Scientist: The site on this Cupin 2 conserved barrel domain protein from Desulfocurvibacter africanus is mostly loops, mixing arginines, acidic side chains and exposed aromatic rings. How does an antibody Fv satisfy such varied chemistry?

The target sequence: MSESQEKASSRPGPSRKIVVLEDSFRVTEMTLPPGGEVRPHRHTWMTDVFYGLAGELLLKVEGQEAFRLACGASAEVRPGLLHGARNVGADEGRFLLVQHGGRYDFVEPSEDMAE

The starting Fv: VH: QVQLKQSDAELVKPGASVKISCKASGYTYKGHYMHWVKQKPEQGLDWIGYISLEEGTAKYNEKFKDKVTLTADKSSSTASMHLNSLTSEDSAVYFCKRLHQTTYYWGQGTTLTVSS VL: DILMTQSHKFMSTSVGDRVSITCKASQDIDMVLAWYQQKPGRSPKVLIYSASTRQTGVPDRFTGSGSGTDFTLTISNVQSEDLTDYFCQQSQDSQKTFGVGTKLELK

Co-folded model of the target and the binder:
């Protein structure tokens, strides 16, 4: 068995603290442990705004250079773009996630829209 | 329009290996992932893993990582699941599935019976 | 792994009734939950995704609700073709898991 077929294992996911939860507007405080991940996904209608609060967070967005989400930094992800986040630091990472502009959904990277 | 056609039912002996295939047709094939699901009689569903039909890279449920190997043949639009060292616990119906746009498509299922 | 619990394996109902099938996650999965229907000898069919979004072509009598850990599939005005199996599935975690299912039977 070649190493290219090594079985993937999951990274710890985020914990969430609800700040606002309405039909088309959501605000959550997200916490990622060291090595934690918000796994790649997309939203059909919602816009995500990431606002860094603590730690060394790396935001990856389809077709863009990886973005360091430092404390006070922000980034917007338009509907349809595949994106994810990772805590690449040794300490707890935190960010505020604002989602707006449409209905919530969660579309996995196993979709044919991913290119 | 999207169709997933799975290979025929298999009856095999313990200790053998088997390959179950799933051929996709209809919409464009590019960039798609194929998921596999196990269903034992009178039991729930177990997610096995998925494979990228474009890249051939796979991810597995930890409980199946030593039992299952997923492969893909992009030229024939076919994903295959290889099960090794079969036991009666592997007797089940196996489904392939994929998401196209917002619609989930499932194969018809392949029944595997492991019997001495 | 996130355990998905459907507390009733069997539920009895009558045509025309309103029934609610529940699903509980062992940890917060936000709204990343799907409901499937499966008829005997057939593959599963998705009814609801993202907890409350009805799949195209699914009748209005099927509604999904909930977020976090507690989710409900409600069938209003039950029809005879609805007397079959229903599964929930979470996809919030990369290790996807299903509930064991609830069979809806004629009373």

Colleague: Every structure and outcome here is computed, not measured. Numbering runs sequentially along each chain. Binder residues carry VH or VL, and the rest belong to the target.

Scientist: What happens to affinity in the first trial, with VL Ser50 to Ala in CDR-L2 and VL Asp93 to Asn in CDR-L3?

Colleague: Predicted affinity falls sharply, and no reliable pose emerges. VL Ser50 originally rests against Asp105 and hydrogen-bonds to the Phe106 backbone, while VL Asp93 only grazes Arg39. Alanine's lack of a hydroxyl may be responsible, but the substitutions come together. The start remains the working design.

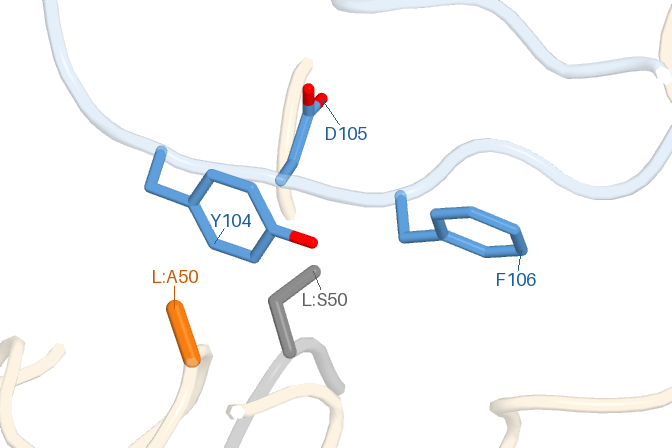
VL Ser50 to Ala near Tyr104, Asp105 and Phe106, with the old side chain gray, the new one orange and target residues blue. In every panel, a dashed line is a polar contact in that particular model; the text follows the consensus of the predictions, so the two can differ.

Scientist: Would VH Glu55 to Lys, in CDR-H2, beat the working design?

Colleague: Most likely, yes, by the prediction. The glutamate has no lasting contact, whereas lysine lies against Asp112, and VH Tyr33 gains contacts with Glu111 and Asp112. A positive charge presumably suits this acidic stretch. The substitution joins the working design.

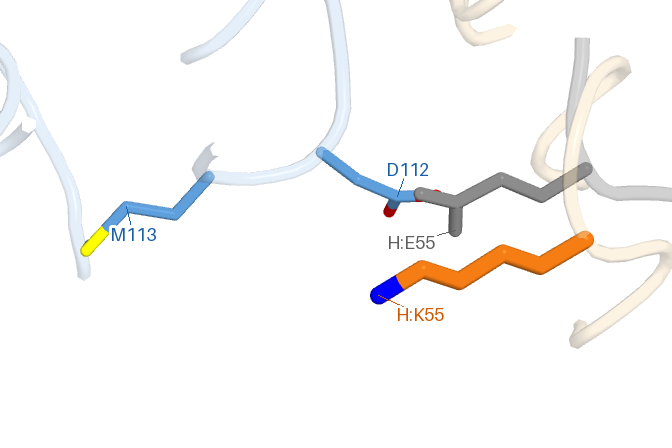
VH Glu55 to Lys beside Asp112 and Met113.

Scientist: Is the target bound less tightly after VL Thr53 to Leu in CDR-L2 and VL Ser94 to Tyr in CDR-L3?

Colleague: No, much more tightly in the model, and both are carried forward. Threonine only brushes Trp45, Arg103 and Tyr104, while leucine settles against Trp45, Arg103 and Asp105. Serine skims Arg39, while tyrosine packs against it and Ser9. Elsewhere, VH gains contacts with Gln5 and Ser110, and VL Ser91 lets go of Glu108. The larger side chains probably bury more surface, though neither can take sole credit.

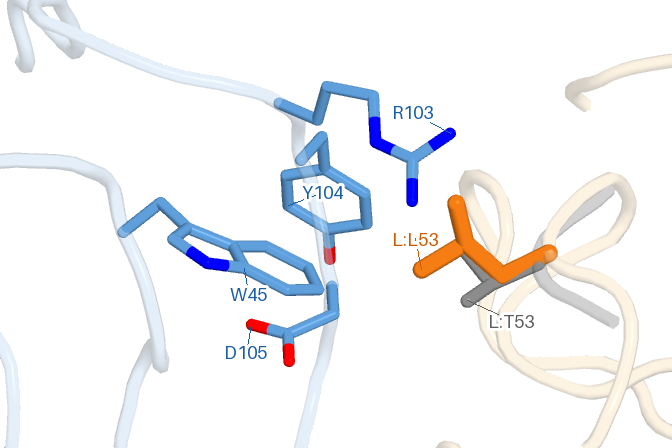
VL Thr53 to Leu among Trp45, Arg103, Tyr104 and Asp105.

Scientist: Does the Fv bind better or worse after VH Glu54 to Lys, also in CDR-H2?

Colleague: Neither; predicted binding is similar, so the glutamate stays. Neither side chain holds a contact with the target. Reversing a charge here seems to help only when a partner is within reach.

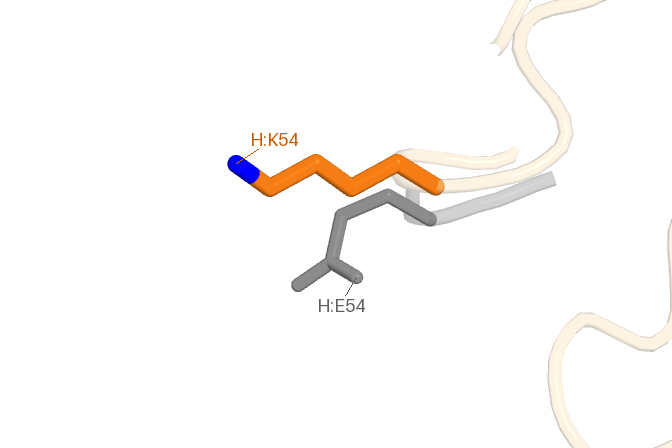
VH Glu54 to Lys, with no target residue near enough to draw.

Scientist: Would VH Thr102 to Asn, in CDR-H3, with VL Tyr94 to His count as affinity maturation?

Colleague: No, the pair erodes predicted affinity and is dropped. Asparagine turns glancing contacts into a hydrogen bond with Thr44 and packing on Val107. Histidine, however, gives up Ser9 and Arg39 for Ala8, a loss that may outweigh the gain.

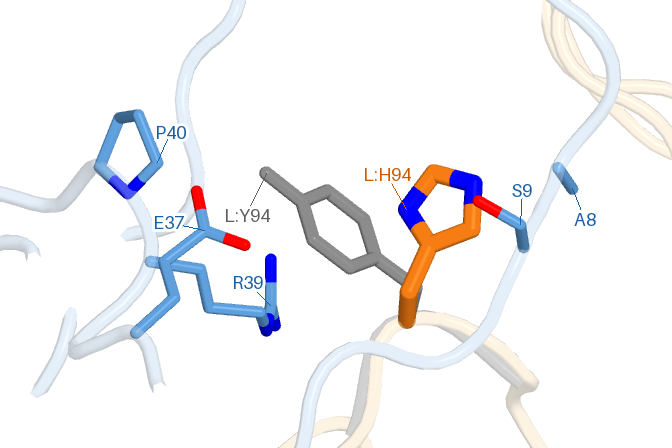
VL Tyr94 to His near Ala8, Ser9, Glu37, Arg39 and Pro40.

Scientist: Does VL Ser52 to Tyr, in CDR-L2, improve binding, or is it a liability?

Colleague: Neither; it is predicted to be neutral and is not kept. Serine has no stable partner, while tyrosine packs on Tyr104 and hydrogen-bonds to its backbone. But VL Leu53 loses Arg103 and VH loses Gln5, so gains and losses may cancel.

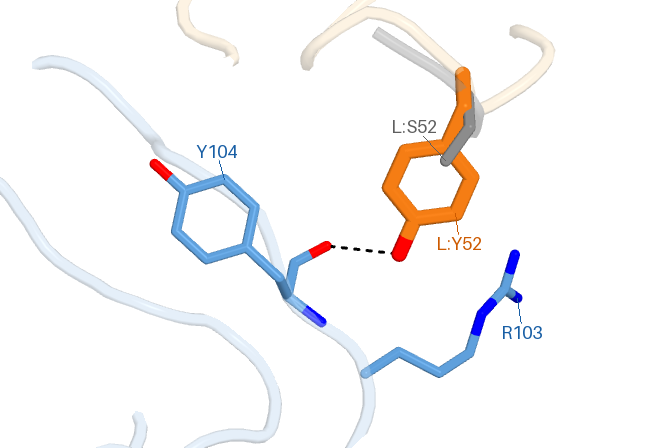
VL Ser52 to Tyr beside Arg103 and Tyr104.

Scientist: How does affinity respond to VH Tyr33 to Asn, in CDR-H1?

Colleague: Computed affinity drops steeply, so tyrosine stays. It lies along Pro109 through Asp112 and hydrogen-bonds to Asp112. Asparagine retains only the backbone bond to Ser110, and VH Lys55 loses Asp112 too. The ring appears to give this stretch a surface to rest on.

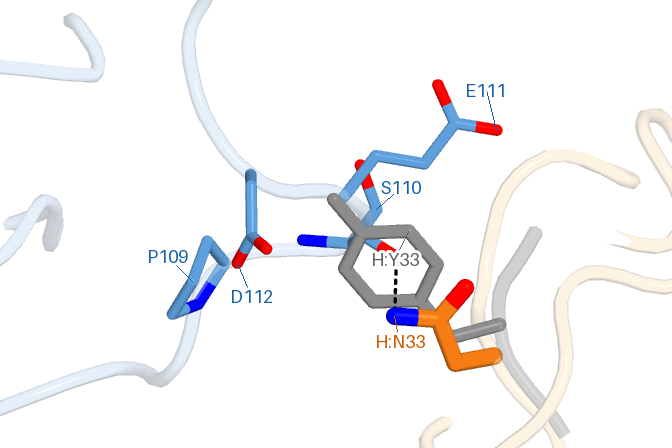
VH Tyr33 to Asn alongside Pro109, Ser110, Glu111 and Asp112.

Scientist: If VH Leu99 to Tyr were built into CDR-H3, would it outdo the working design?

Colleague: Probably not; it is predicted to fall far short and is set aside. Leucine nestles against Glu108 and Ser110. Tyrosine meets Glu111 instead, and the hydrogen bond from VH Tyr104 to Glu108 disappears. The ring may be too bulky for leucine's space.

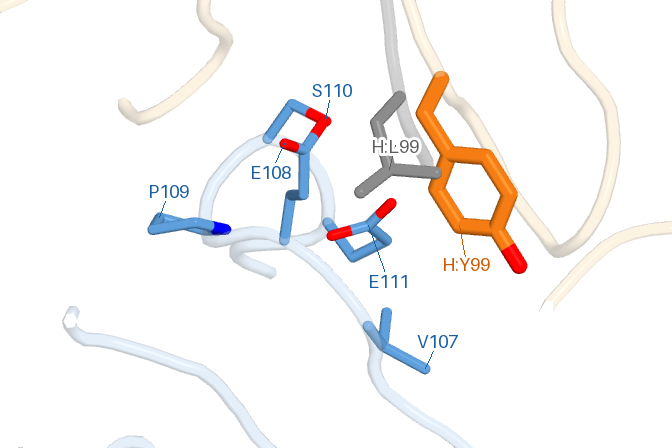
VH Leu99 to Tyr beside the stretch from Val107 to Glu111.

Scientist: Does the grip loosen after VL Gln92 to Phe and VL Tyr94 to His, both in CDR-L3?

Colleague: Yes, greatly in the model, and neither is retained. The backbone hydrogen bond from VL Gln92 to Arg39 vanishes, with phenylalanine just brushing Pro14 and Arg39. Histidine trades Ser9 and Arg39 for Ser10. Weakening both holds on that arginine plausibly explains the drop.

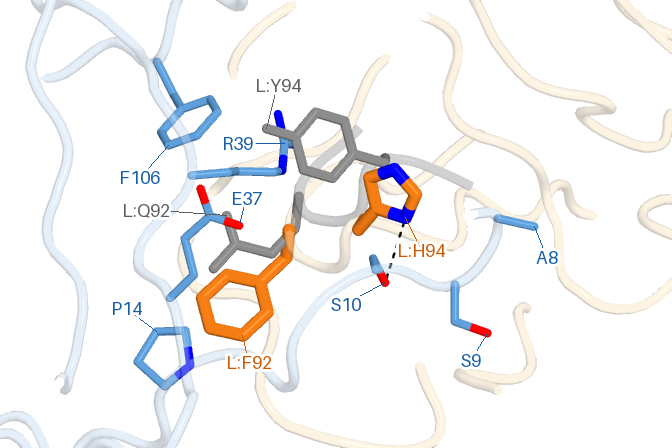
VL Gln92 to Phe and VL Tyr94 to His near Ala8, Ser9, Ser10, Pro14, Glu37, Arg39 and Phe106.

Scientist: Is binding better or worse with VL Gln92 to Tyr alone?

Colleague: Worse, the prediction says, so glutamine stays. Tyrosine preserves the backbone bond to Arg39 and adds a hydrogen bond to the Pro14 backbone. The local contacts don't explain the decline, though farther away VH His32 loses Ser110 and VH Thr69 loses Gln5.

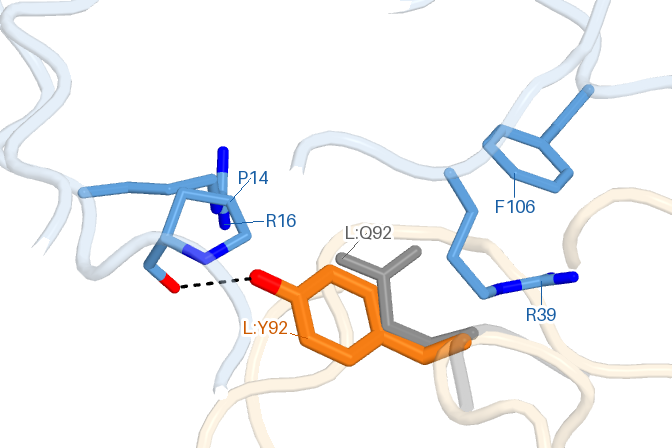
VL Gln92 to Tyr near Pro14, Arg16, Arg39 and Phe106.

Scientist: Does VH Tyr33 to Ser mature affinity?

Colleague: No, it erodes predicted affinity severely and is discarded. Serine hydrogen-bonds to the Ser110 backbone, but the broad packing is gone and VH Lys55 again loses Asp112. As with asparagine, a small polar group seems unable to replace the ring.

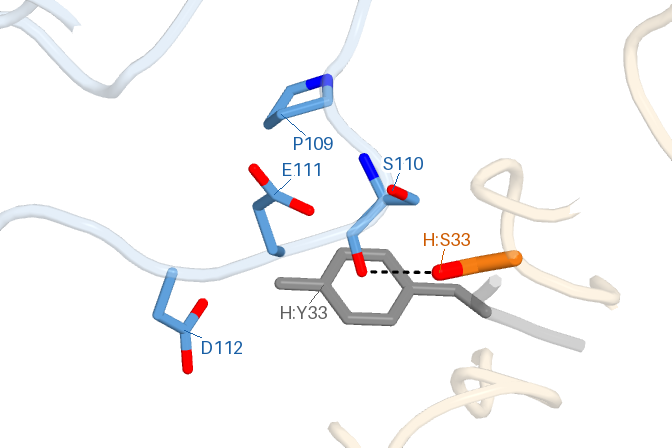
VH Tyr33 to Ser alongside Pro109, Ser110, Glu111 and Asp112.

Scientist: Is VL Asp93 to Thr an improvement or a liability?

Colleague: Neither; it comes out neutral in the model, and aspartate remains. Both residues merely graze Arg39, so the charge seems dispensable. That points toward VL Ser50 as the cause of the first trial's result, without proving it.

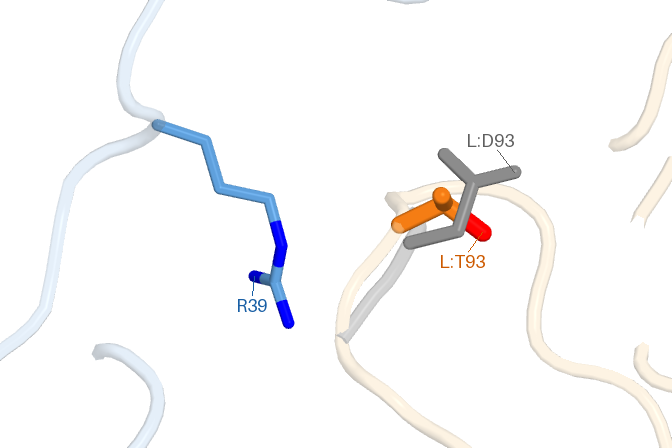
VL Asp93 to Thr beside Arg39.

Scientist: What does VH Ser52 to Gly, in CDR-H2, do to affinity?

Colleague: Predicted affinity holds steady, and the working design is unchanged. Serine's faint contact with Asp112 disappears with glycine, apparently at little cost.

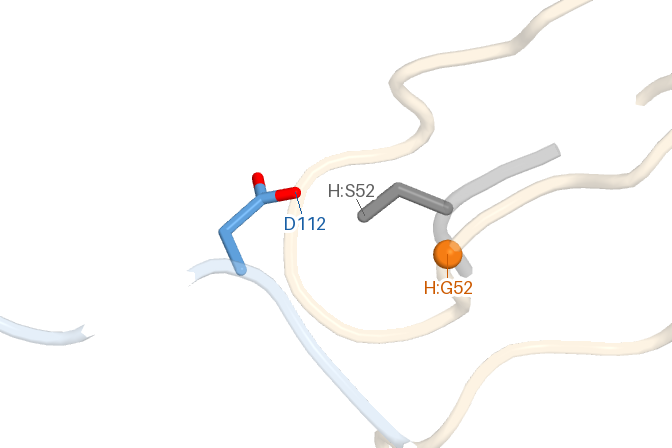
VH Ser52 to Gly beside Asp112.

Scientist: Would VL Val32 to Ile, in CDR-L1, with VL Tyr94 to His beat the working design?

Colleague: Probably not; the pair is predicted to fall far behind and is dropped. The pose shifts, and the old contacts, valine's with Phe106 and tyrosine's with Ser9 and Arg39, find no replacement. VH also loses contacts with Gln5, Ser110 and Asp112. This trial cannot separate the two substitutions.

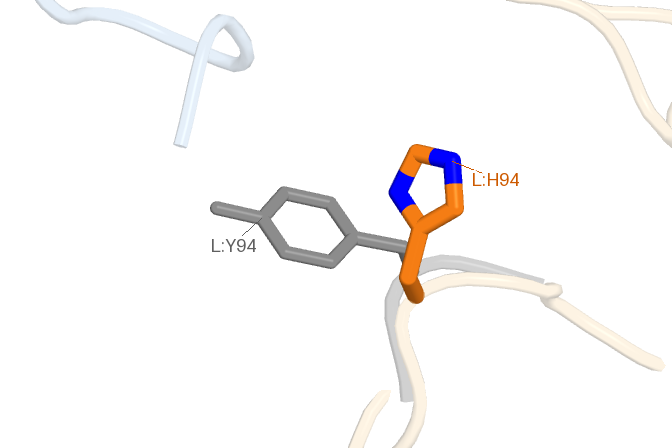
VL Tyr94 to His, with the earlier binder superposed on the new pose and no target residue near enough to draw.

Scientist: Is the target held less tightly after VH Gln101 to Gly, in CDR-H3, with VL Tyr94 to His?

Colleague: Yes, less tightly in the model, so neither is adopted. Glycine loses glutamine's backbone hydrogen bond to Arg42, perhaps through added flexibility, and histidine swaps Ser9 and Arg39 for Ser10. Every variant with this histidine so far fares worse, which suggests the tyrosine matters, although it is never replaced alone.

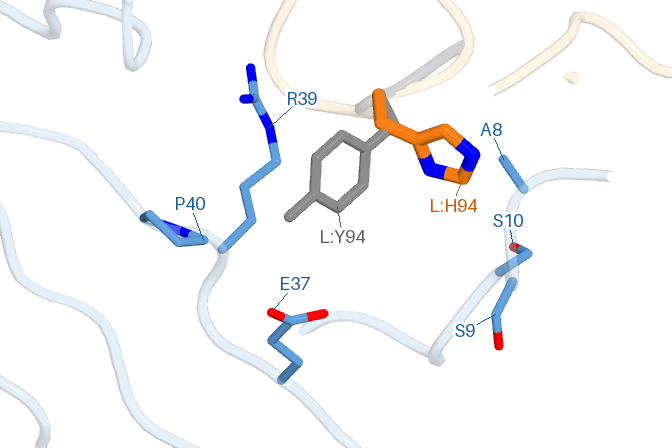
VL Tyr94 to His near Ala8, Ser9, Ser10, Glu37, Arg39 and Pro40.

Scientist: Does the Fv bind better or worse with VL Val32 to Ile and VL Ser52 to Tyr?

Colleague: Neither; predicted binding is similar, and the pair is not kept. Isoleucine packs on Phe106 as valine does. Tyrosine again reaches the Tyr104 backbone while VL Leu53 loses Arg103. Isoleucine thus looks tolerable here, making it unlikely to be the sole cause of the earlier shift.

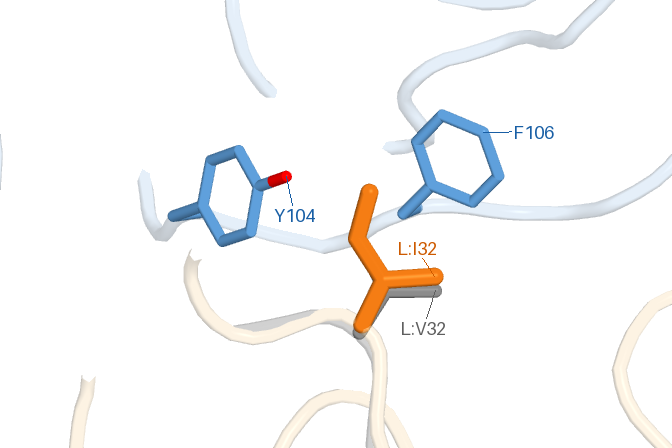
VL Val32 to Ile beside Tyr104 and Phe106.

Scientist: Which design is best overall?

Colleague: The one carrying VH Glu55 to Lys, VL Thr53 to Leu and VL Ser94 to Tyr. It is predicted to bind far better than the start, with a confidently modelled interface.

Its sequence: VH: QVQLKQSDAELVKPGASVKISCKASGYTYKGHYMHWVKQKPEQGLDWIGYISLEKGTAKYNEKFKDKVTLTADKSSSTASMHLNSLTSEDSAVYFCKRLHQTTYYWGQGTTLTVSS VL: DILMTQSHKFMSTSVGDRVSITCKASQDIDMVLAWYQQKPGRSPKVLIYSASLRQTGVPDRFTGSGSGTDFTLTISNVQSEDLTDYFCQQSQDYQKTFGVGTKLELK

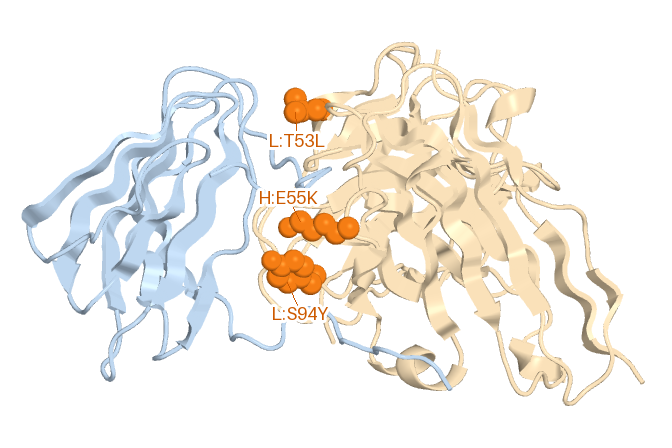
The whole final complex, with the target pale blue, the binder pale orange and side chains that differ from the start as orange spheres.

Scientist: What does this target want from a binder?

Colleague: Along the acidic stretch from Glu108 to Asp112, the predictions favor tyrosine at VH 33, compact leucine at VH 99 and lysine at VH 55, which forms a salt bridge with Asp112. On less direct evidence, they favor leucine at VL 53 against Trp45, tyrosine at VL 94 against Arg39, a serine hydroxyl at VL 50 for the Phe106 backbone, and an aliphatic side chain at VL 32. VL Asp28 and VL Asp30 pair with Arg16 and Arg26, though neither is varied.

They argue against small polar residues at VH 33, tyrosine at VH 99, aromatic rings at VL 92 and probably histidine at VL 94. The substitutions at VH 52, VH 54, VL 52 and VL 93 make little predicted difference, even when one adds a hydrogen bond.